A β-sheet face poses a problem of chemical matching: aromatic, aliphatic and charged side chains lie close together, and a partner must cover the greasy ones without leaving the polar ones stranded from water. The face in this case belongs to a MoaD/ThiS family protein from Alphaproteobacteria, and the partner is a 65-residue minibinder that lays two helices across it. All structures and binding effects described here are computed, and however plausible, none has been measured.

The target sequence: MVKVVLWGALTHATNGEAELDLDVRTVKELLTRLETDYPALAPQLKKGVSVAIDGQIYRDAWFAPIPEGAEVFVLPRMVGG

The starting binder: HFSIEELEFHGKLFISEYKKAKAKGSSPSKLFSMKKLAKNLLERLKEQGSDDEALKKALEKVIND

The predicted pose of the binder on its target:
């Protein structure tokens, strides 16, 4: 299981739910699972969210592995860009 | 690669989220993970030549908290 923390405006699409436990092993699996569980996230996910894993922030890193028990922060894309 | 503007956006968002996490008593593990991200963001801002000195100082404060 991975602890996923949604930041900023992303929580609007999850009705205020900011912390999730998901069984995912890559960024692709994470984003796919988020879209499946919360379809309202799709517009922000299509813009390309940033994902912070073990202190490193990534964008467009679909195949990046997520270690078991990791804590992952998901950040919205900058507005206006 | 992230632009300077996007790094500054991420940094400001980080500060807001860190303050919320501290206020609600988040676990030491979560706060430690956040401090690692603060260090990465600060390094990136310095490398890219950001002139947002208040943001960099705020990130330094988190790292040294």
């Amino acid at each position: 299981m991975v602890k996923v923390v949604l930041w900023g405006a992303l929580t609007h699409a999850t009705n205020g739910e900011a912390e999730l436990d998901l069984d995912v092993r890559t960024v692709k699996e994470l984003l796919t699972r988020l879209e499946t569980d919360y379809p309202a996230l799709a517009p922000q996910l299509k813009k390309g969210v940033s994902v912070a894993i073990d202190g490193q922030i990534y964008r467009d890193a679909w195949f990046a592995p997520i270690p078991e028990g990791a804590e992952v922060f998901v950040l919205p894309r900058m507005v206006g860009g | 690669h992230f632009s300077i503007e996007e790094l500054e956006f991420h940094g400001k968002l980080f500060i807001s989220e860190y303050k919320k996490a501290k206020a609600k008593g988040s676990s030491p593990s979560k706060l430690f993970s956040m401090k690692k991200l603060a260090k990465n963001l600060l390094e990136r801002l310095k490398e890219q030549g950001s002139d947002d000195e208040a943001l960099k100082k705020a990130l330094e404060k988190v790292i040294n908290d």

In the starting model, the binder's first helix runs past target M78, L75 and W7, while its second crosses target F73 and the strand bearing Q56 and I57. Each variant makes two swaps in the binder and is compared with the baseline, the best design up to that point. Residues belong to the binder unless marked as the target's.

The first variant combines E6W and L37K. E6 forms a salt bridge with target R59, and L37 rests against target W7, A52 and G55. Versus the baseline, this is probably a far weaker binder. The model cannot place it reliably, so its contacts are unknown. Losing an ion pair and pushing a charge into a nonpolar patch could each be costly.

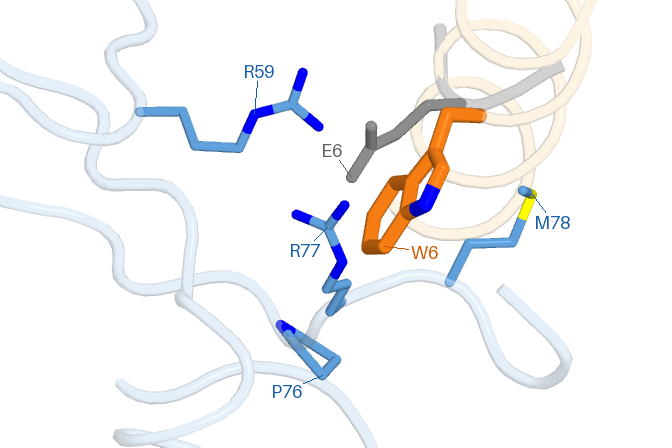
E6W is overlaid on the baseline's pose near target R59, P76, R77 and M78, with the old side chain gray, the new one orange and the target's residues blue. These views use one predicted model apiece and draw its polar contacts as dashes; only those that persist from model to model count as bonds in the text.

The next swaps, K30H and M34I, lie in the second helix. K30 lies along target V5, E71 and F73 and pairs with target E19, while M34 touches target W7 and F73. The predicted effect on binding is about neutral, and the baseline stays. H30 trades the salt bridge for a hydrogen bond to target E71, and I34 reaches the same rings as methionine. Similar coverage may explain the similar result.

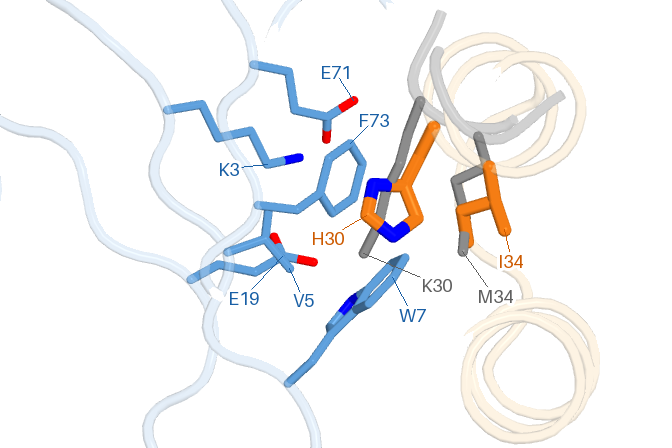
K30H and M34I are shown with target V5, W7, E19, E71 and F73.

M34F comes with N40D. The methionine contacts target W7 and F73, and N40 hydrogen-bonds to target Q56. Predicted affinity decreases relative to the baseline. F34 still meets both rings, but D40 leaves target Q56 for the backbone of target I57, and K36 loses its salt bridge to target D54. The bulkier ring or the new charge may unsettle the second helix.

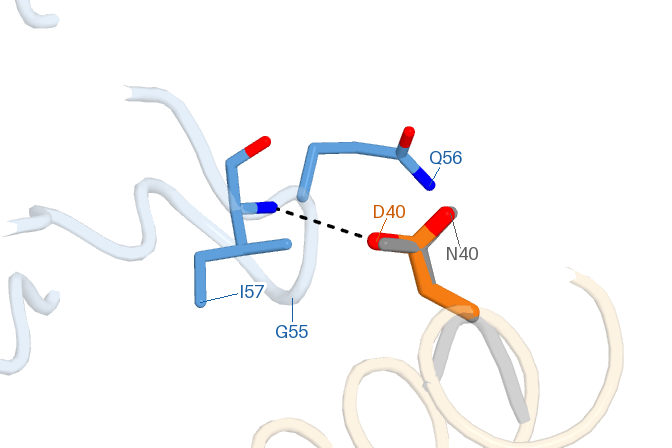
N40D is shown beside target G55, Q56 and I57.

F2E and L13E each replace a hydrophobic side chain with an acid. F2, in the N-terminal loop, nestles among target S50, I57, Y58 and R59, and L13 covers target W7, L75 and P76. This variant is probably the weaker binder. E2 only grazes target I57 and R59, and E13 loses target L75. Carboxylates are expensive to remove from water and presumably make poor substitutes for this nonpolar cover.

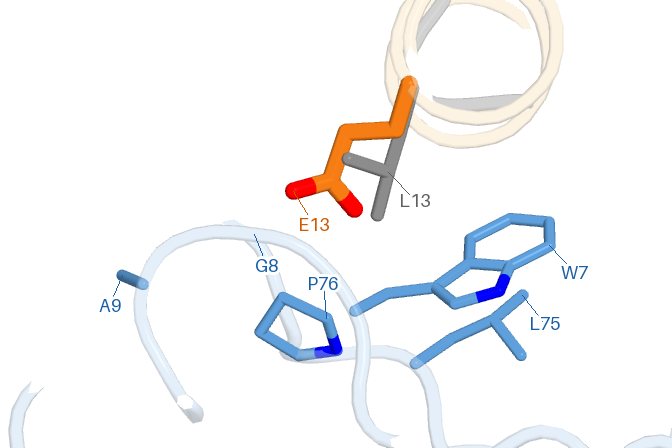
L13E is shown with target W7, G8, L75 and P76.

In the F9P and L37E variant, the outgoing phenylalanine lies against target P76, R77 and M78, and the leucine against target W7, A52 and G55. The computed effect is strongly detrimental, and no dependable bound structure emerges. Proline can disrupt the first helix. Position 37 has also now carried each sign of charge in a much poorer variant, which suggests a need for hydrocarbon, although a second swap clouds both cases.

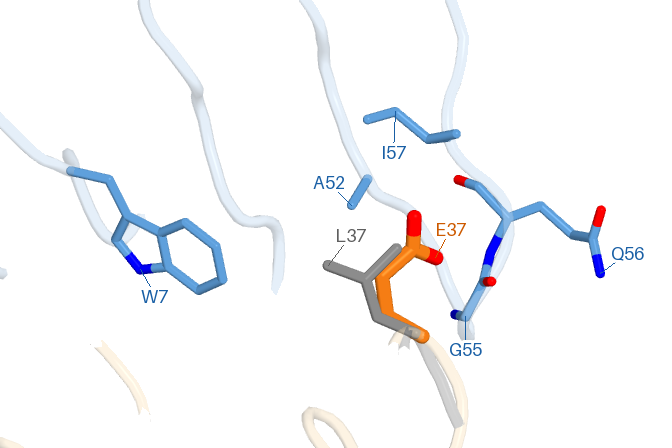
L37E is overlaid on the baseline's pose near target W7, A52, G55 and I57.

H10Y and L13F enlarge two side chains of the first helix. H10 hydrogen-bonds to target S50 and touches target I57 and L75, while L13 meets target W7, L75 and P76. Modelled affinity falls. Y10 keeps its partners and adds a hydrogen bond to the backbone of target P76, and F13 exchanges target L75 for G8. F9 also slips off target R77. The larger rings may fit less comfortably, though the contacts offer no clear explanation.

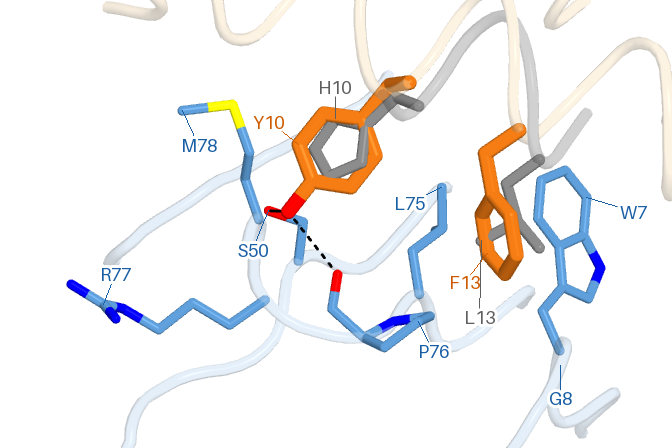
H10Y and L13F are shown among target W7, G8, S50, L75 and P76.

S33T is paired with K39A. S33 touches target F73, and K39 has no lasting contact with the target. This variant is probably the stronger binder, and it becomes the baseline. T33 spreads across target D54, E71 and F73 and hydrogen-bonds to E71. L37 now reaches target F73 and N40 bonds to the backbone of target I57, although K36 loses its salt bridge. Threonine's methyl and hydroxyl plausibly suit this border between ring and acids. A39 remains off the interface, but could help by stabilizing the helix.

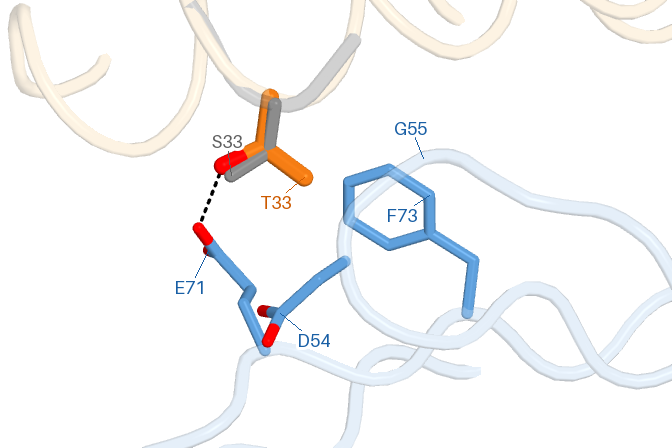
S33T is shown with target D54, E71 and F73.

K30E and N40Q follow. K30 pairs with target E19 and lies along target V5, E71 and F73, while N40 bonds to target Q56 and the backbone of target I57. The expected effect is severely detrimental, leaving the binding mode unresolved. A glutamate near target E19 and E71 would probably be repelled, and the longer amide at position 40 may also miss its partners.

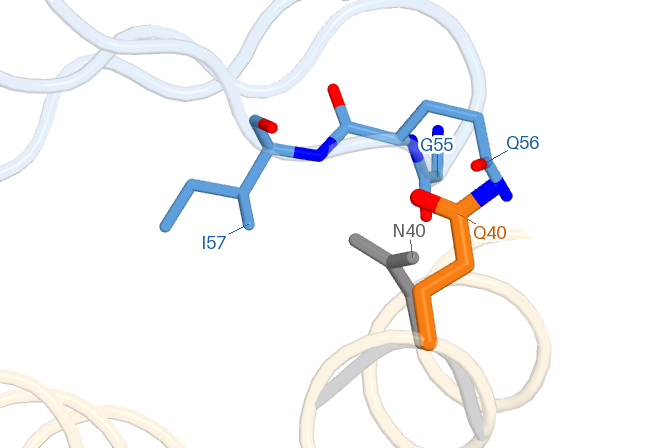
N40Q is overlaid on the baseline's pose beside target G55, Q56 and I57.

S29R and K30R put adjacent arginines in the second helix. S29 only brushes target E71, and K30 has its salt bridge to target E19. Predicted affinity increases, and both swaps are carried forward. R29 lies against target E71 and hydrogen-bonds to the backbone of target G69. R30 gives up target V5 but keeps F73 and bridges both target acids, E19 and E71. The broad, cationic guanidinium group appears well matched to this acidic region.

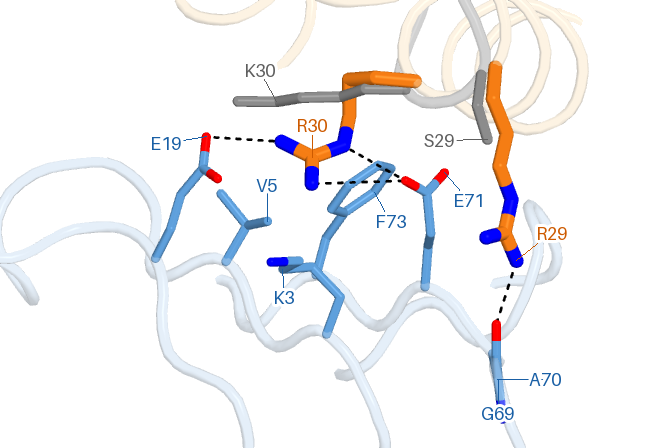
S29R and K30R are shown with target E19, G69, E71 and F73.

Near the N-terminus come H1S and E5V. H1 makes a backbone hydrogen bond to target R59, and E5 leans on target M78. The variant is probably a stronger binder than the baseline and replaces it. S1 has only a glancing contact with target R59, and V5 retains target M78. Valine may be a better neighbor for methionine than a charged side chain is, but no new contact accounts for the gain.

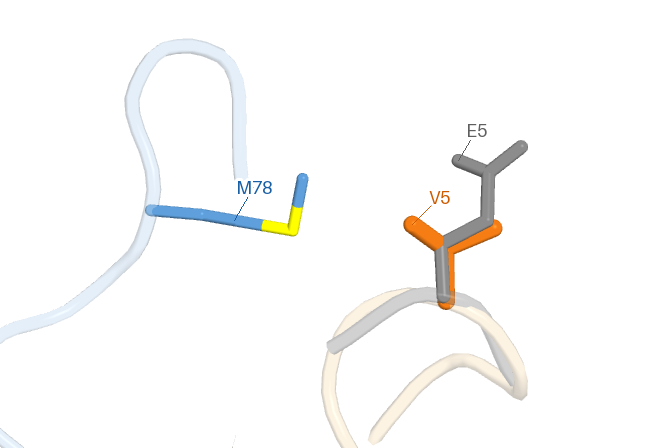
E5V is shown next to target M78.

M34Y and K36H alter the middle of the second helix. M34 sits against target W7 and F73, and K36 now hydrogen-bonds to the backbone of target D54. The predicted effect is heavily detrimental, with no trustworthy placement on the target. Both variants with a ring at position 34 fare poorly, whereas the one with isoleucine holds level, hinting at limited room. Histidine may also be too short to replace the lysine.

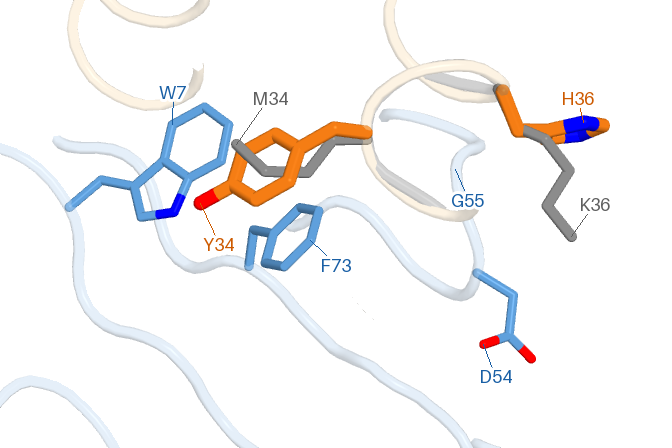
M34Y and K36H are overlaid on the baseline's pose near target W7, D54, G55 and F73.

E6W returns, this time with E17L. E6 pairs with target R59, while E17 lies against target W7 and hydrogen-bonds to the backbone of target G8. Computed affinity drops sharply. W6 turns to target S50 and I57, and H10 loses its hold on both. L17 keeps the tryptophan contact but cannot make the hydrogen bond. The loss probably reflects missing polar anchors, perhaps compounded by the indole crowding H10.

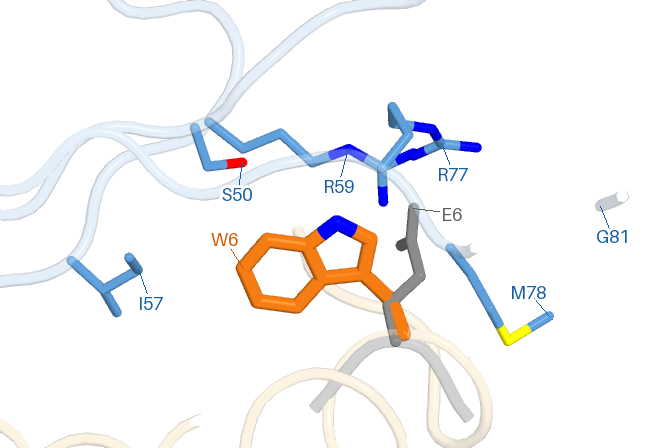
E6W is shown with target S50, I57, R59 and M78.

R30N is combined with L41I. R30 bridges target E19 and E71 and covers target F73, and L41 touches target I57. Versus the baseline, this is likely the weaker binder. N30 retains only a hydrogen bond to target E71, and I41 makes no steady contact. Both swaps appear to sacrifice reach, and asparagine also gives up the charge.

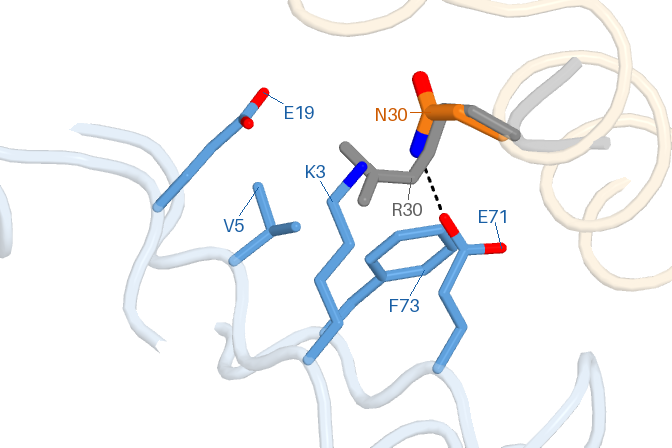
R30N is shown with target E19, E71 and F73.

The next pair is S26A and L37V. S26 sits in the loop between the helices, clear of the target, while L37 contacts target W7, A52, G55 and F73. The modelled effect is detrimental. A26 stays clear too, and V37 loses target W7 and A52. An effect on the loop cannot be excluded, but the simplest reading is that position 37 needs leucine's length as well as its hydrophobicity.

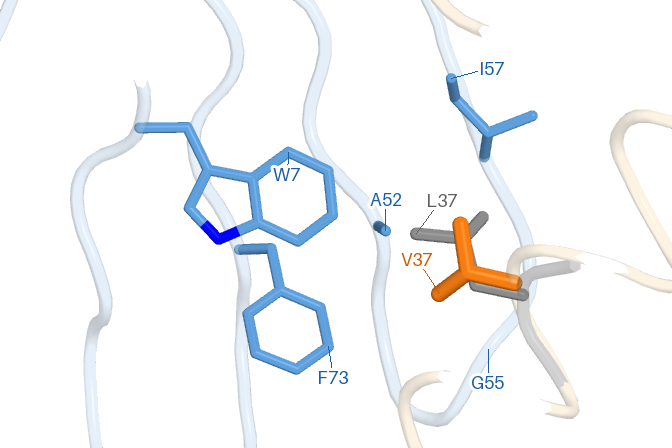
L37V is shown among target W7, A52, G55 and F73.

R29D and R30K replace the neighboring arginines. R29 engages target G69 and E71, and R30 engages target E19, E71 and F73. Predicted affinity decreases steeply. D29 scarcely meets target E71, K30 keeps a salt bridge only to target E19, and T33 loses its bond to target E71. Since lysine served at position 30 in earlier baselines, repulsion between D29 and target E71 is the likelier cause of so large a fall.

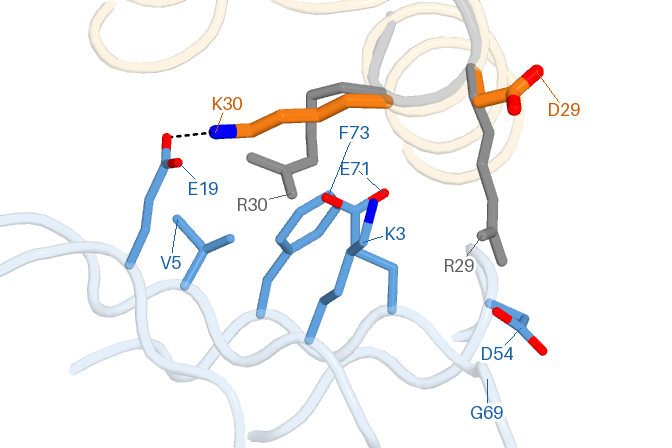
R29D and R30K are shown with target E19, G69, E71 and F73.

E17A and K36L affect one helix each. E17 touches target W7 and bonds to the backbone of target G8, and K36 bonds to the backbone of target D54. This is probably a much weaker binder, and its position on the target is uncertain. Neither new side chain can form a hydrogen bond. The result agrees with the earlier variants at these positions, though none isolates either residue.

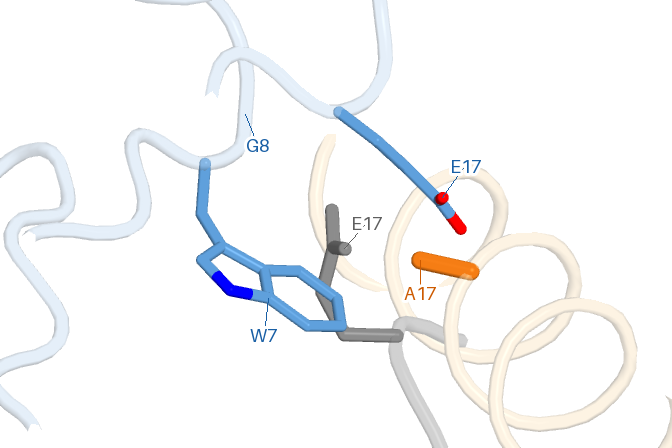
The binder's E17A is overlaid with target W7, G8 and the target's own E17.

F2W is joined by L41R. F2 fits among target S50, I57, Y58 and R59, and L41 rests on target I57. The computed effect is strongly detrimental. W2 keeps only target I57 and R59, R41 still touches target I57, and H10 loses its contacts with target S50 and I57. The larger ring may not fit this niche, and arginine brings a charge to a nonpolar contact.

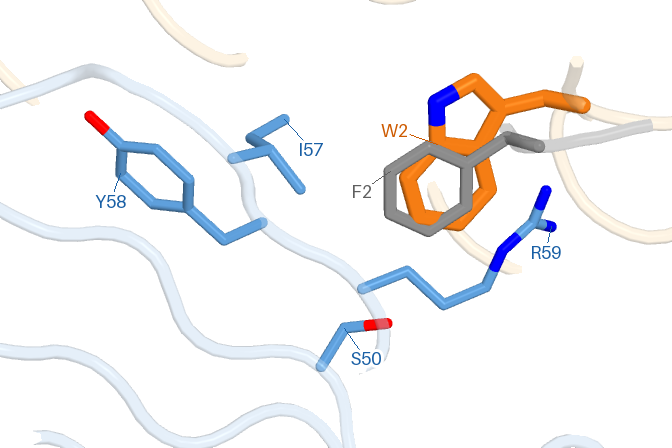
F2W is shown with target S50, I57, Y58 and R59.

The best design overall carries H1S, E5V, S29R, K30R, S33T and K39A. It is predicted to bind far better than the starting design, with a confidently modelled interface.

Its sequence: SFSIVELEFHGKLFISEYKKAKAKGSSPRRLFTMKKLAANLLERLKEQGSDDEALKKALEKVIND

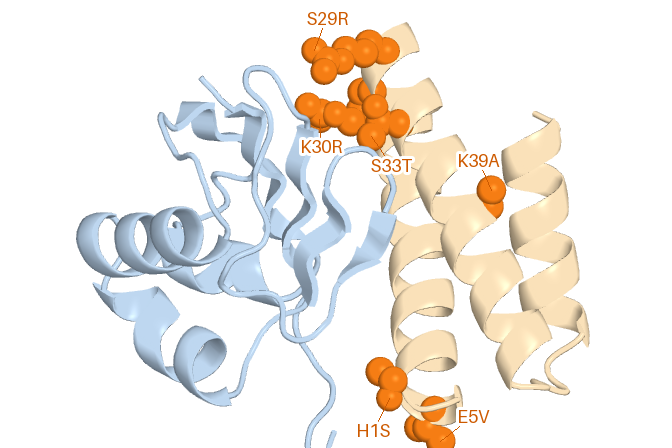
The final complex is shown with the target pale blue, the binder pale orange and the side chains that differ from the start as orange spheres.

The predictions favor a binder with a closely fitted nonpolar center. L13, F14, M34 and L37 surround target W7, F2 and L41 cover target I57, and V5 and F9 meet target M78. Around them, the models favor arginines at 29 and 30 facing the region of target E19 and E71, threonine at 33, an acid at 6 for target R59, and hydrogen-bonding side chains at 10, 17, 36 and 40.

They disfavor charges at the nonpolar positions 2, 13, 37 and 41, acids at 29 or 30, a shortened side chain at 37, proline at 9, and bulkier rings at 2, 6, 10, 13 or 34. Because the swaps come in pairs, each preference is an inference, but together they suggest that matching size and charge matters more here than adding surface.